# Designing an antibody against a glyoxalase-family protein

The target is a glyoxalase/bleomycin resistance protein/dioxygenase from Pseudomonadota: MNIDYIEFVASDFSSVMAFYGSVFGWEFEEWGEEYLAFSNAGLEGGFRKSKDKPVRGGTLVILLAKDMEALEATEKSVLEAGGTVTEHHEFPGGKRFHFLDPVGNELAVWTKRPIEE

The starting antibody Fv, numbered sequentially along each chain, is: VH: QVQLVQSGAEVKKPGSSVKVSCKASGGSFKYGTFSWVRQAPGQGLEWMGGIIISTGRVNYAQKFQGRVTITADESTSTAYMELSSLRSEDTAVYYCARREKPKDPYYPRPIRALDIWGQGTTVTVSS VL: QSALTQPASVSASPGQSITISCTGTSSDDRLLRSASWYQQHPGKAPKLLIFDVNIRPSGVSHRFSGSKSGNTASLTISGLQAEDEADYYCSSRLTFSHYVFGTGTKVTVL

All structures and binding effects described here are computed predictions, not laboratory measurements.

## Heavy-chain Gly32Ala + Pro102Leu + light-chain Thr95Ile

The starting antibody, our first reference, cannot be placed reliably on the target, so its contacts are unknown. What happens when three loops each receive a more hydrophobic residue?

The candidate is a poorer predicted binder and is set aside. Its placement is also uncertain, leaving no contacts to explain why.

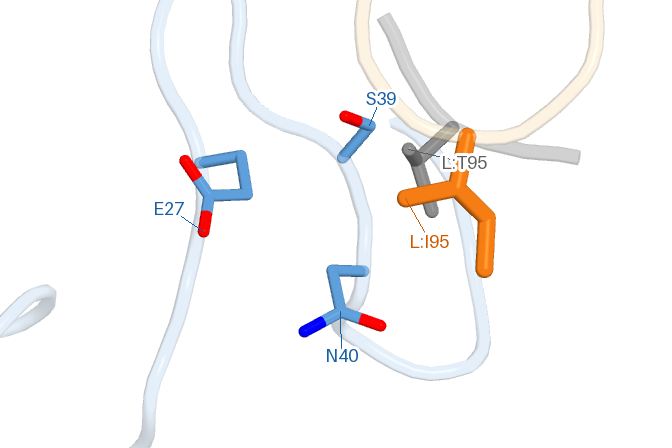
Light-chain Thr95Ile is shown with the old side chain in gray, the new in orange, and target Glu27, Ser39 and Asn40 in blue. Dashes in these pictures mark polar contacts in a single prediction; the discussion ignores those that don't recur across predictions.

## Heavy-chain Tyr107Asp + Pro108Ile

Still without contacts to guide us, what should we expect from an acid and a branched hydrophobic residue side by side in CDR-H3?

The pair is predicted to improve binding, and this candidate becomes the reference. A defined interface appears, with heavy-chain Ile108 against target Tyr5 and heavy-chain Asp107 just grazing target Trp31. Isoleucine plausibly suits the aromatic ring, though either substitution could help by reshaping the loop.

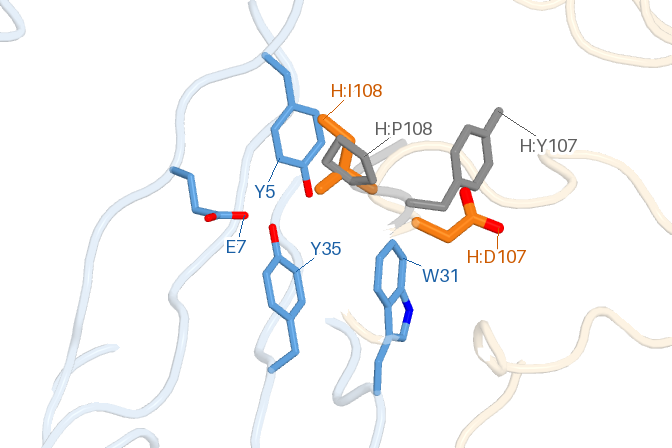
Heavy-chain Tyr107Asp + Pro108Ile appear with target Tyr5, Glu7, Trp31 and Tyr35.

## Heavy-chain Pro102Val + light-chain Arg93Asn

Heavy-chain Pro102 rests on target Trp31, and light-chain Arg93 forms a salt bridge with target Glu44. How do valine and asparagine compare?

They make a poorer predicted binder, so the reference stands. The antibody no longer has a dependable placement, perhaps because asparagine lacks the charge or valine lacks proline's rigidity.

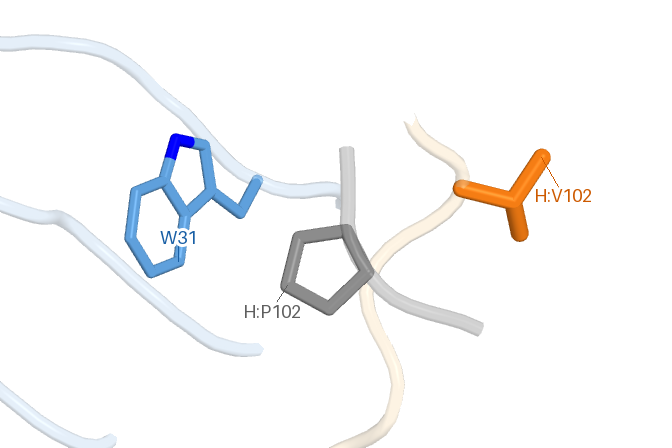
Heavy-chain Pro102Val is shown beside target Trp31.

## Heavy-chain Pro102Lys + light-chain Phe96Leu

Light-chain Phe96, in CDR-L3, lies across target strand residues Glu27 to Glu29 and Ala37 to Ser39, its backbone hydrogen-bonding to Glu27. What if it becomes leucine while lysine replaces the proline on target Trp31?

This is predicted to impair binding severely, and neither substitution is kept. No reliable complex emerges. Leucine may cover the strands less well than a flat ring, and flexible lysine may loosen CDR-H3.

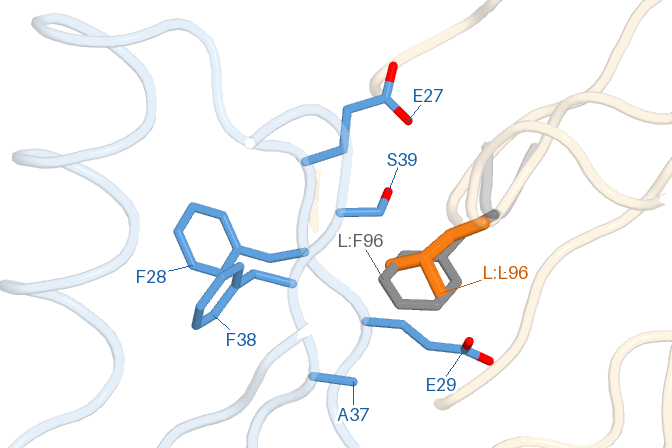
Light-chain Phe96Leu appears with target Glu27 to Glu29 and Ala37 to Ser39.

## Heavy-chain Lys30Arg + Ile108Pro

Heavy-chain Lys30, in CDR-H1, only brushes target Glu30, while heavy-chain Ile108 sits against target Tyr5. Where do arginine and a restored proline leave us?

Predicted binding is essentially unchanged, and the reference stays. Arginine forms a salt bridge with target Glu30, but proline makes no lasting contact, and heavy-chain Ser54 loses its hydrogen bond to the target Glu30 backbone. Gain and loss may cancel.

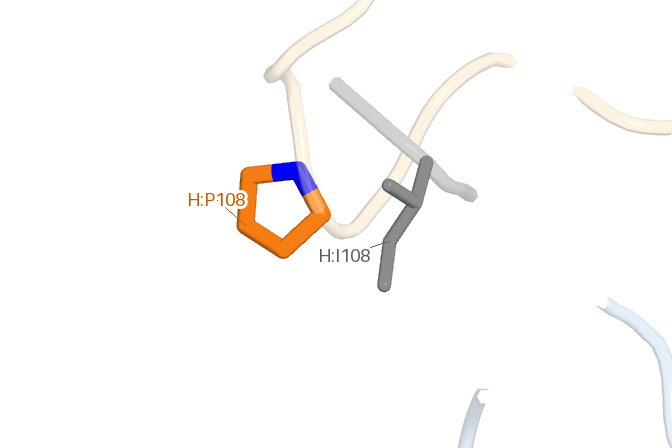
Heavy-chain Ile108Pro is shown with the old binder overlaid on the new pose and no target residue near enough to draw.

## Heavy-chain Arg112Asn + light-chain Phe96Tyr

Heavy-chain Arg112, in CDR-H3, forms a salt bridge with target Glu44, and light-chain Phe96 covers the target strands. What follows from removing the charge and giving the ring a hydroxyl?

The result is a poorer predicted binder and is dropped. Its position is unresolved, so the lost charge pairing and the cost of burying a hydroxyl are only possible explanations.

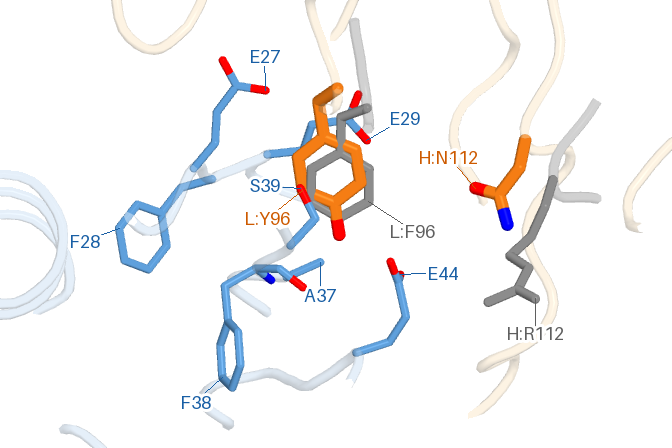
Heavy-chain Arg112Asn + light-chain Phe96Tyr appear with target residues including Phe28, Phe38 and Glu44.

## Heavy-chain Arg109His + light-chain Asp29Val + His98Arg

Heavy-chain Arg109 forms salt bridges with target Asp4 and Glu44 and hydrogen-bonds to the Asp4 backbone. Neither light-chain residue steadily touches the target. How does replacing all three turn out?

The candidate is a better predicted binder and the new reference. Heavy-chain His109 hydrogen-bonds to target Asp4 and leans on Tyr5, so a compact polar ring may suit this partly aromatic site. The light-chain positions remain out of steady contact but could contribute through loop shape or a more positive charge facing an acidic surface.

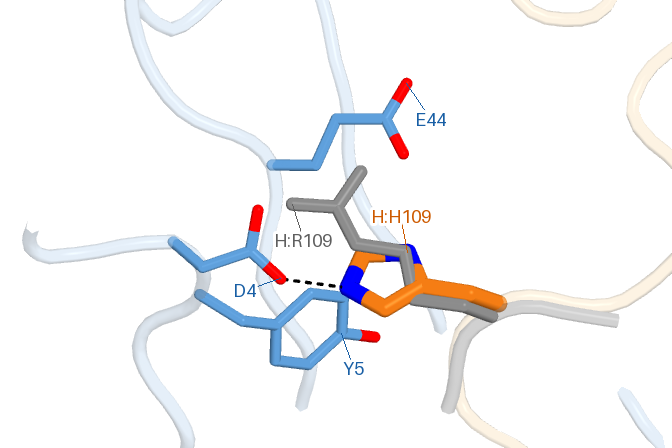
Heavy-chain Arg109His is shown with target Asp4, Tyr5 and Glu44.

## Heavy-chain Ile108Lys + Arg112Gly + light-chain Phe96Tyr

The isoleucine touches target Tyr5, the arginine pairs with target Glu44, and the phenylalanine spans the strands. What comes of moving a positive charge along CDR-H3 while introducing tyrosine?

The combination is predicted to impair binding and is discarded. Lysine contacts target Tyr5 and Tyr35 and forms a salt bridge with Glu7, while tyrosine hydrogen-bonds to the target Phe38 backbone but leaves Glu27 and Phe28. Glycine gives up target Glu44, and heavy-chain His109 loses its hydrogen bond to target Asp4 and its Tyr5 contact. The losses apparently outweigh the gains.

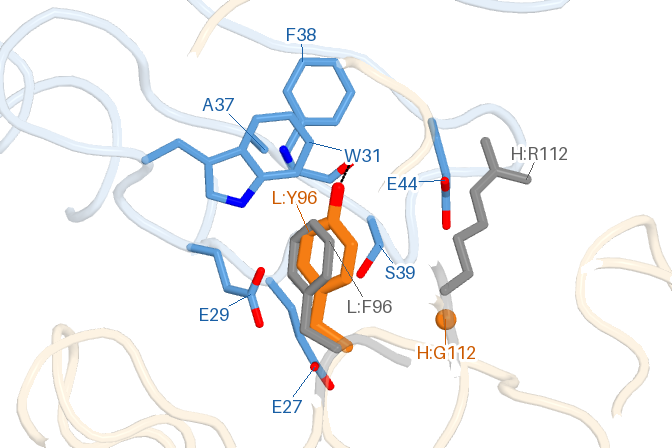
Heavy-chain Arg112Gly + light-chain Phe96Tyr appear with target residues including Phe38, Ser39 and Glu44.

## Heavy-chain Val58Ile + Pro110Gly

Heavy-chain Val58, in CDR-H2, has no regular target contact, whereas heavy-chain Pro110 lies against target Trp31. What does enlarging one and trimming the other do?

It is predicted to improve binding, and both substitutions join the reference. Isoleucine remains uninvolved and glycine only skims target Trp31, but heavy-chain His109 now touches and hydrogen-bonds to target Glu44, and light-chain Thr95 meets target Asn40. Glycine's flexibility may let the neighboring histidine settle.

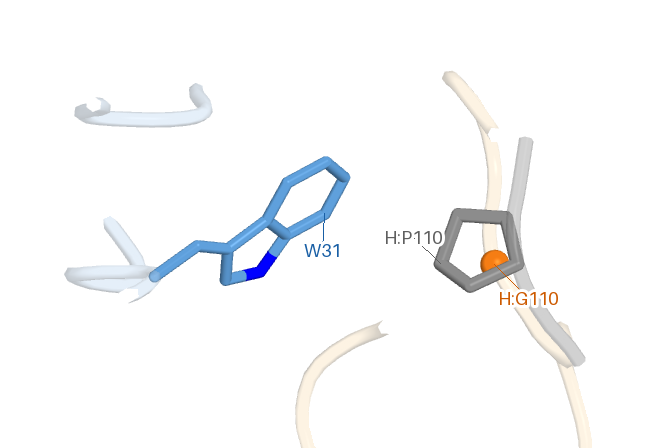
Heavy-chain Pro110Gly is shown beside target Trp31.

## Heavy-chain Pro102Thr + light-chain Ser97Arg

Light-chain Ser97 hydrogen-bonds to target Glu27 through backbone and side chain. What happens with arginine facing that acid and threonine replacing the proline on target Trp31?

We get a far poorer predicted binder and keep the reference. No trustworthy placement remains. Arginine may be too long for the serine site despite its complementary charge, although losing proline could equally be responsible.

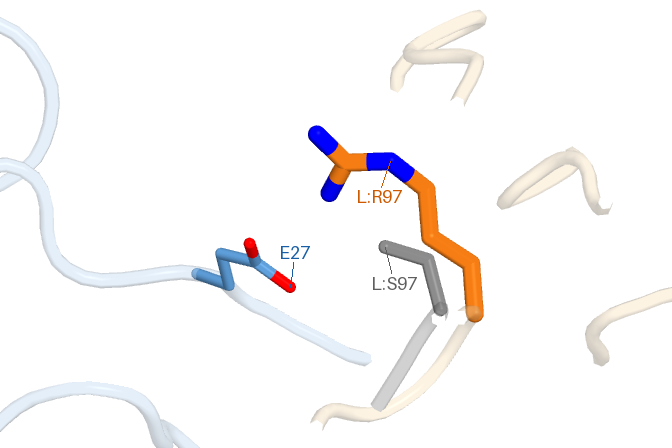
Light-chain Ser97Arg is shown beside target Glu27.

## Heavy-chain Ile108Pro + His109Arg

Both CDR-H3 residues touch target Tyr5, and histidine also hydrogen-bonds to target Asp4 and Glu44. How do the starting residues fare in this altered loop?

Restoring them is predicted to impair binding, so the reference holds. Proline contacts target Tyr5 and arginine forms a salt bridge with Asp4, but histidine's link to target Glu44 disappears, as does the hydrogen bond from heavy-chain Thr33 to target Glu29. The salt bridge seems insufficient compensation.

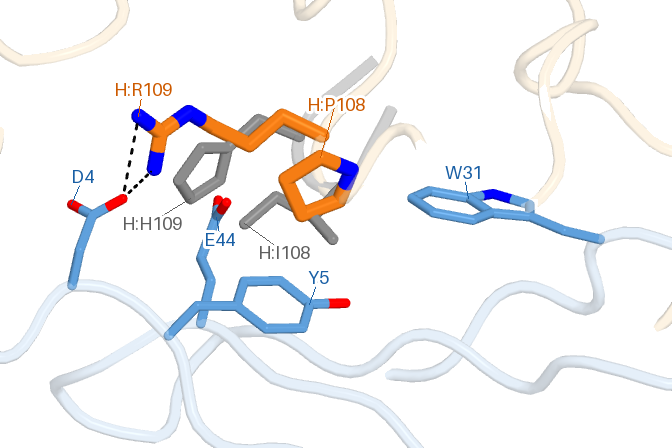
Heavy-chain Ile108Pro + His109Arg appear with target Asp4, Tyr5, Trp31 and Glu44.

## Heavy-chain Lys30Arg + Lys101Ala

Heavy-chain Lys30 scarcely reaches target Glu30, and heavy-chain Lys101 lies along target Trp31. What if the first grows and the second shrinks?

This better predicted binder becomes the reference. Arginine again forms a salt bridge with target Glu30, and alanine fits against Glu29 and Trp31. Heavy-chain Ile52 and Thr55 gain contact with target Phe28, although heavy-chain Thr33 loses its bond to target Glu29 and light-chain Phe96 its packing against target Glu27. Arginine's reach and alanine's small size may together allow a closer fit.

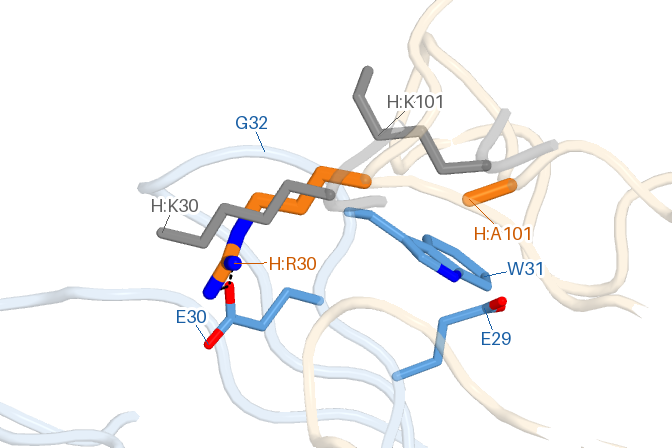
Heavy-chain Lys30Arg + Lys101Ala appear with target Glu29, Glu30, Trp31 and Gly32.

## Heavy-chain Pro102Gly + Pro105Tyr

These CDR-H3 prolines rest on target Trp31 and Tyr35, respectively. What is the effect of exchanging them for glycine and a large aromatic residue?

The exchange is predicted to impair binding and is not retained. Tyrosine contacts target Tyr35 and Arg48, and heavy-chain Ile108 reaches target Trp31, but glycine hardly meets that ring. Heavy-chain His109 loses its hydrogen bonds, suggesting that the prolines organize the wider loop.

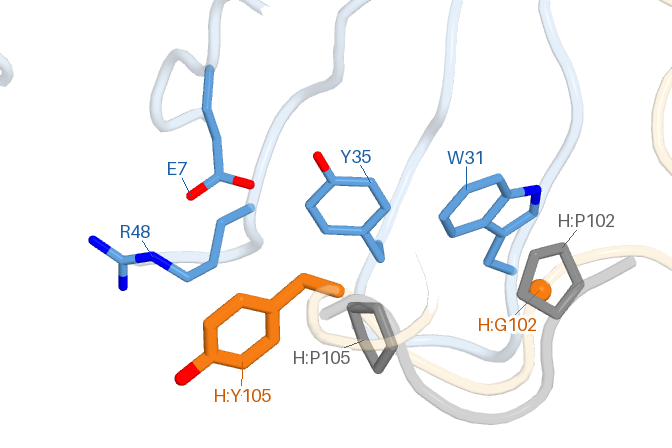
Heavy-chain Pro102Gly + Pro105Tyr appear with target Glu7, Trp31, Tyr35 and Arg48.

## Heavy-chain Arg57Phe + light-chain Ser97Tyr

Target Glu27 receives a salt bridge from heavy-chain Arg57, in CDR-H2, and hydrogen bonds from light-chain Ser97. How does it respond to aromatic neighbors?

The candidate is a poorer predicted binder, leaving the reference unchanged. Both rings touch target Glu27 and tyrosine hydrogen-bonds to it, but the salt bridge, the backbone bond and a bond from heavy-chain Asn59 vanish. Covering a carboxylate while removing its polar partners is probably costly.

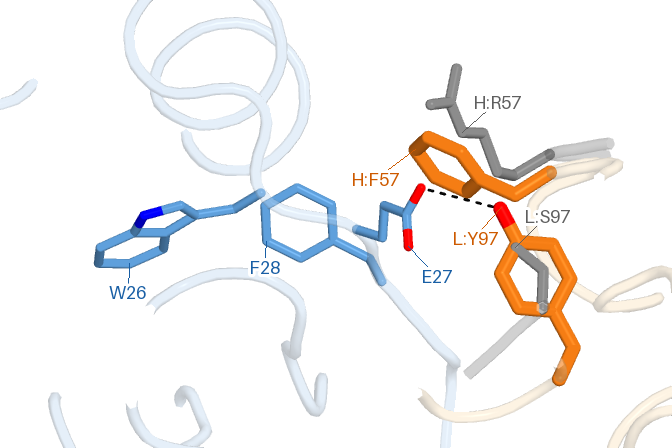
Heavy-chain Arg57Phe + light-chain Ser97Tyr appear with target Trp26, Glu27 and Phe28.

## Heavy-chain Arg57Lys + Ile108Pro

Suppose the arginine paired with target Glu27 becomes lysine, preserving its charge, while proline replaces the isoleucine on target Tyr5. Which way does the prediction move?

These substitutions are predicted to impair binding and are left behind. Proline keeps contact with target Tyr5, while lysine touches target Glu27 without forming a salt bridge. Arginine's geometry may therefore matter, though the proline could share responsibility.

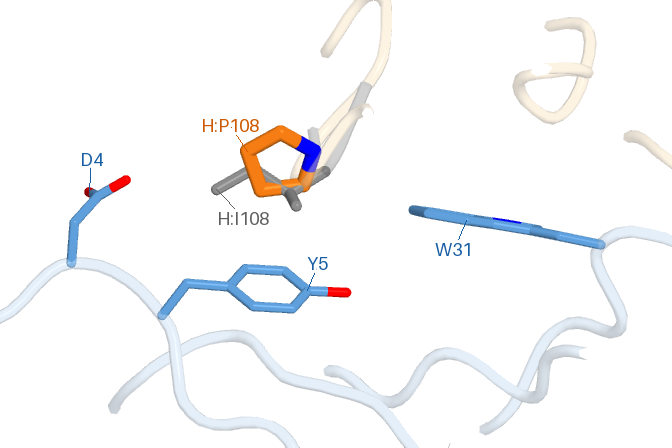
Heavy-chain Ile108Pro is shown with target Asp4, Tyr5 and Trp31.

## Heavy-chain Tyr31Ser + Ala101His + light-chain Thr95Tyr

Heavy-chain Tyr31 covers target Glu30 and Gly32, and heavy-chain Ala101 meets target Glu29 and Trp31. Light-chain Thr95 hydrogen-bonds to target Glu27 and touches Asn40. What does redistributing their bulk do?

It yields a poorer predicted binder, and the reference remains. Serine falls out of contact, histidine bonds to the target Glu30 backbone but leaves Glu29, and the new tyrosine reaches target Ser39 without preserving threonine's hydrogen bond. Any of these losses could outweigh the additions.

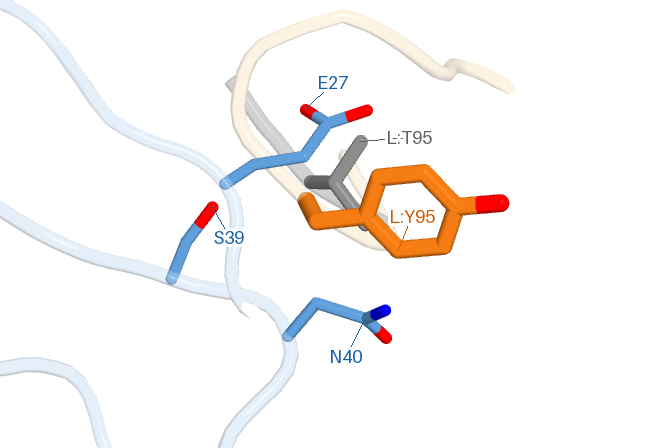
Light-chain Thr95Tyr is shown with target Glu27, Ser39 and Asn40.

## Heavy-chain Pro105Ser + Ile108Thr

The proline and isoleucine present nonpolar surfaces to target Tyr35 and Tyr5, respectively. What happens when both positions carry hydroxyl groups?

The pair is predicted to impair binding and is not adopted. Both tyrosine contacts persist, serine hydrogen-bonds to target Arg48, and threonine's backbone bonds to target Tyr5. The contacts do not explain this result, though reduced rigidity or the cost of shedding water might.

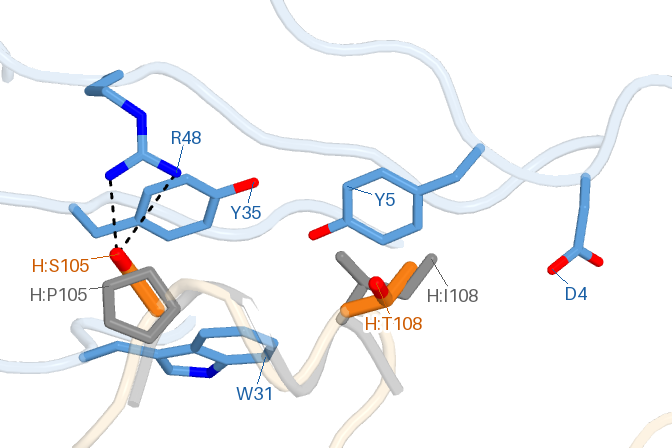
Heavy-chain Pro105Ser + Ile108Thr appear with target residues including Tyr5, Tyr35 and Arg48.

## What does this target want from a binder?

The best candidate is the reference established by heavy-chain Lys30Arg + Lys101Ala. It also carries heavy-chain Val58Ile + Tyr107Asp + Pro108Ile + Arg109His + Pro110Gly and light-chain Asp29Val + His98Arg. It is a far better predicted binder than the start, with a confidently modelled interface.

Its sequence is: VH: QVQLVQSGAEVKKPGSSVKVSCKASGGSFRYGTFSWVRQAPGQGLEWMGGIIISTGRINYAQKFQGRVTITADESTSTAYMELSSLRSEDTAVYYCARREAPKDPYDIHGIRALDIWGQGTTVTVSS VL: QSALTQPASVSASPGQSITISCTGTSSDVRLLRSASWYQQHPGKAPKLLIFDVNIRPSGVSHRFSGSKSGNTASLTISGLQAEDEADYYCSSRLTFSRYVFGTGTKVTVL

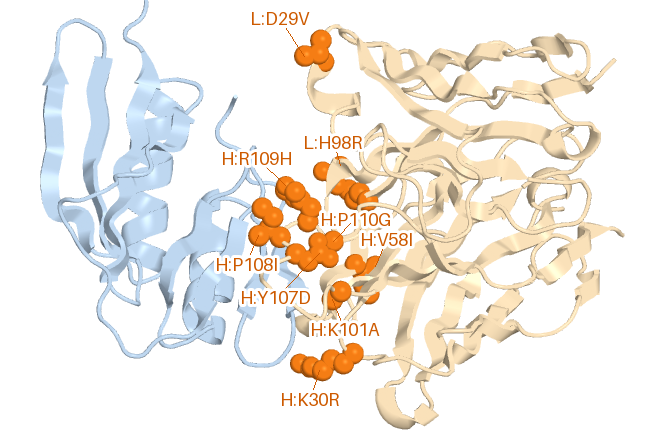
The final complex shows the target in pale blue and the antibody in pale orange, with side chains that differ from the start as orange spheres.

Because no substitution was tried alone, preferences at individual positions are inferences. Around the target's acids, the predictions favor well-fitted polar partners: heavy-chain Arg30 for target Glu30, heavy-chain Arg99 for target Glu29, light-chain Arg93 for target Glu44, and heavy-chain His109 between target Asp4 and Glu44. Target Glu27 is served by heavy-chain Arg57 and Asn59 together with the small light-chain Thr95 and Ser97.

Against the target's aromatic rings, they favor compact nonpolar residues: heavy-chain Ala101 and Pro102 at target Trp31, heavy-chain Pro105 at target Tyr35, and heavy-chain Ile108 at target Tyr5. Flat rings suit light-chain Phe96 across the strands and heavy-chain Tyr31 over target Glu30 and Gly32, while heavy-chain Ser54 and Thr55 hydrogen-bond to the target backbone.

The predictions disfavor candidates that replace heavy-chain Pro102 or light-chain Phe96, crowd target Glu27 with bulky residues, or remove the partners of target Glu44. They favor preserving this fitted network over adding salt bridges or hydrogen bonds at its expense.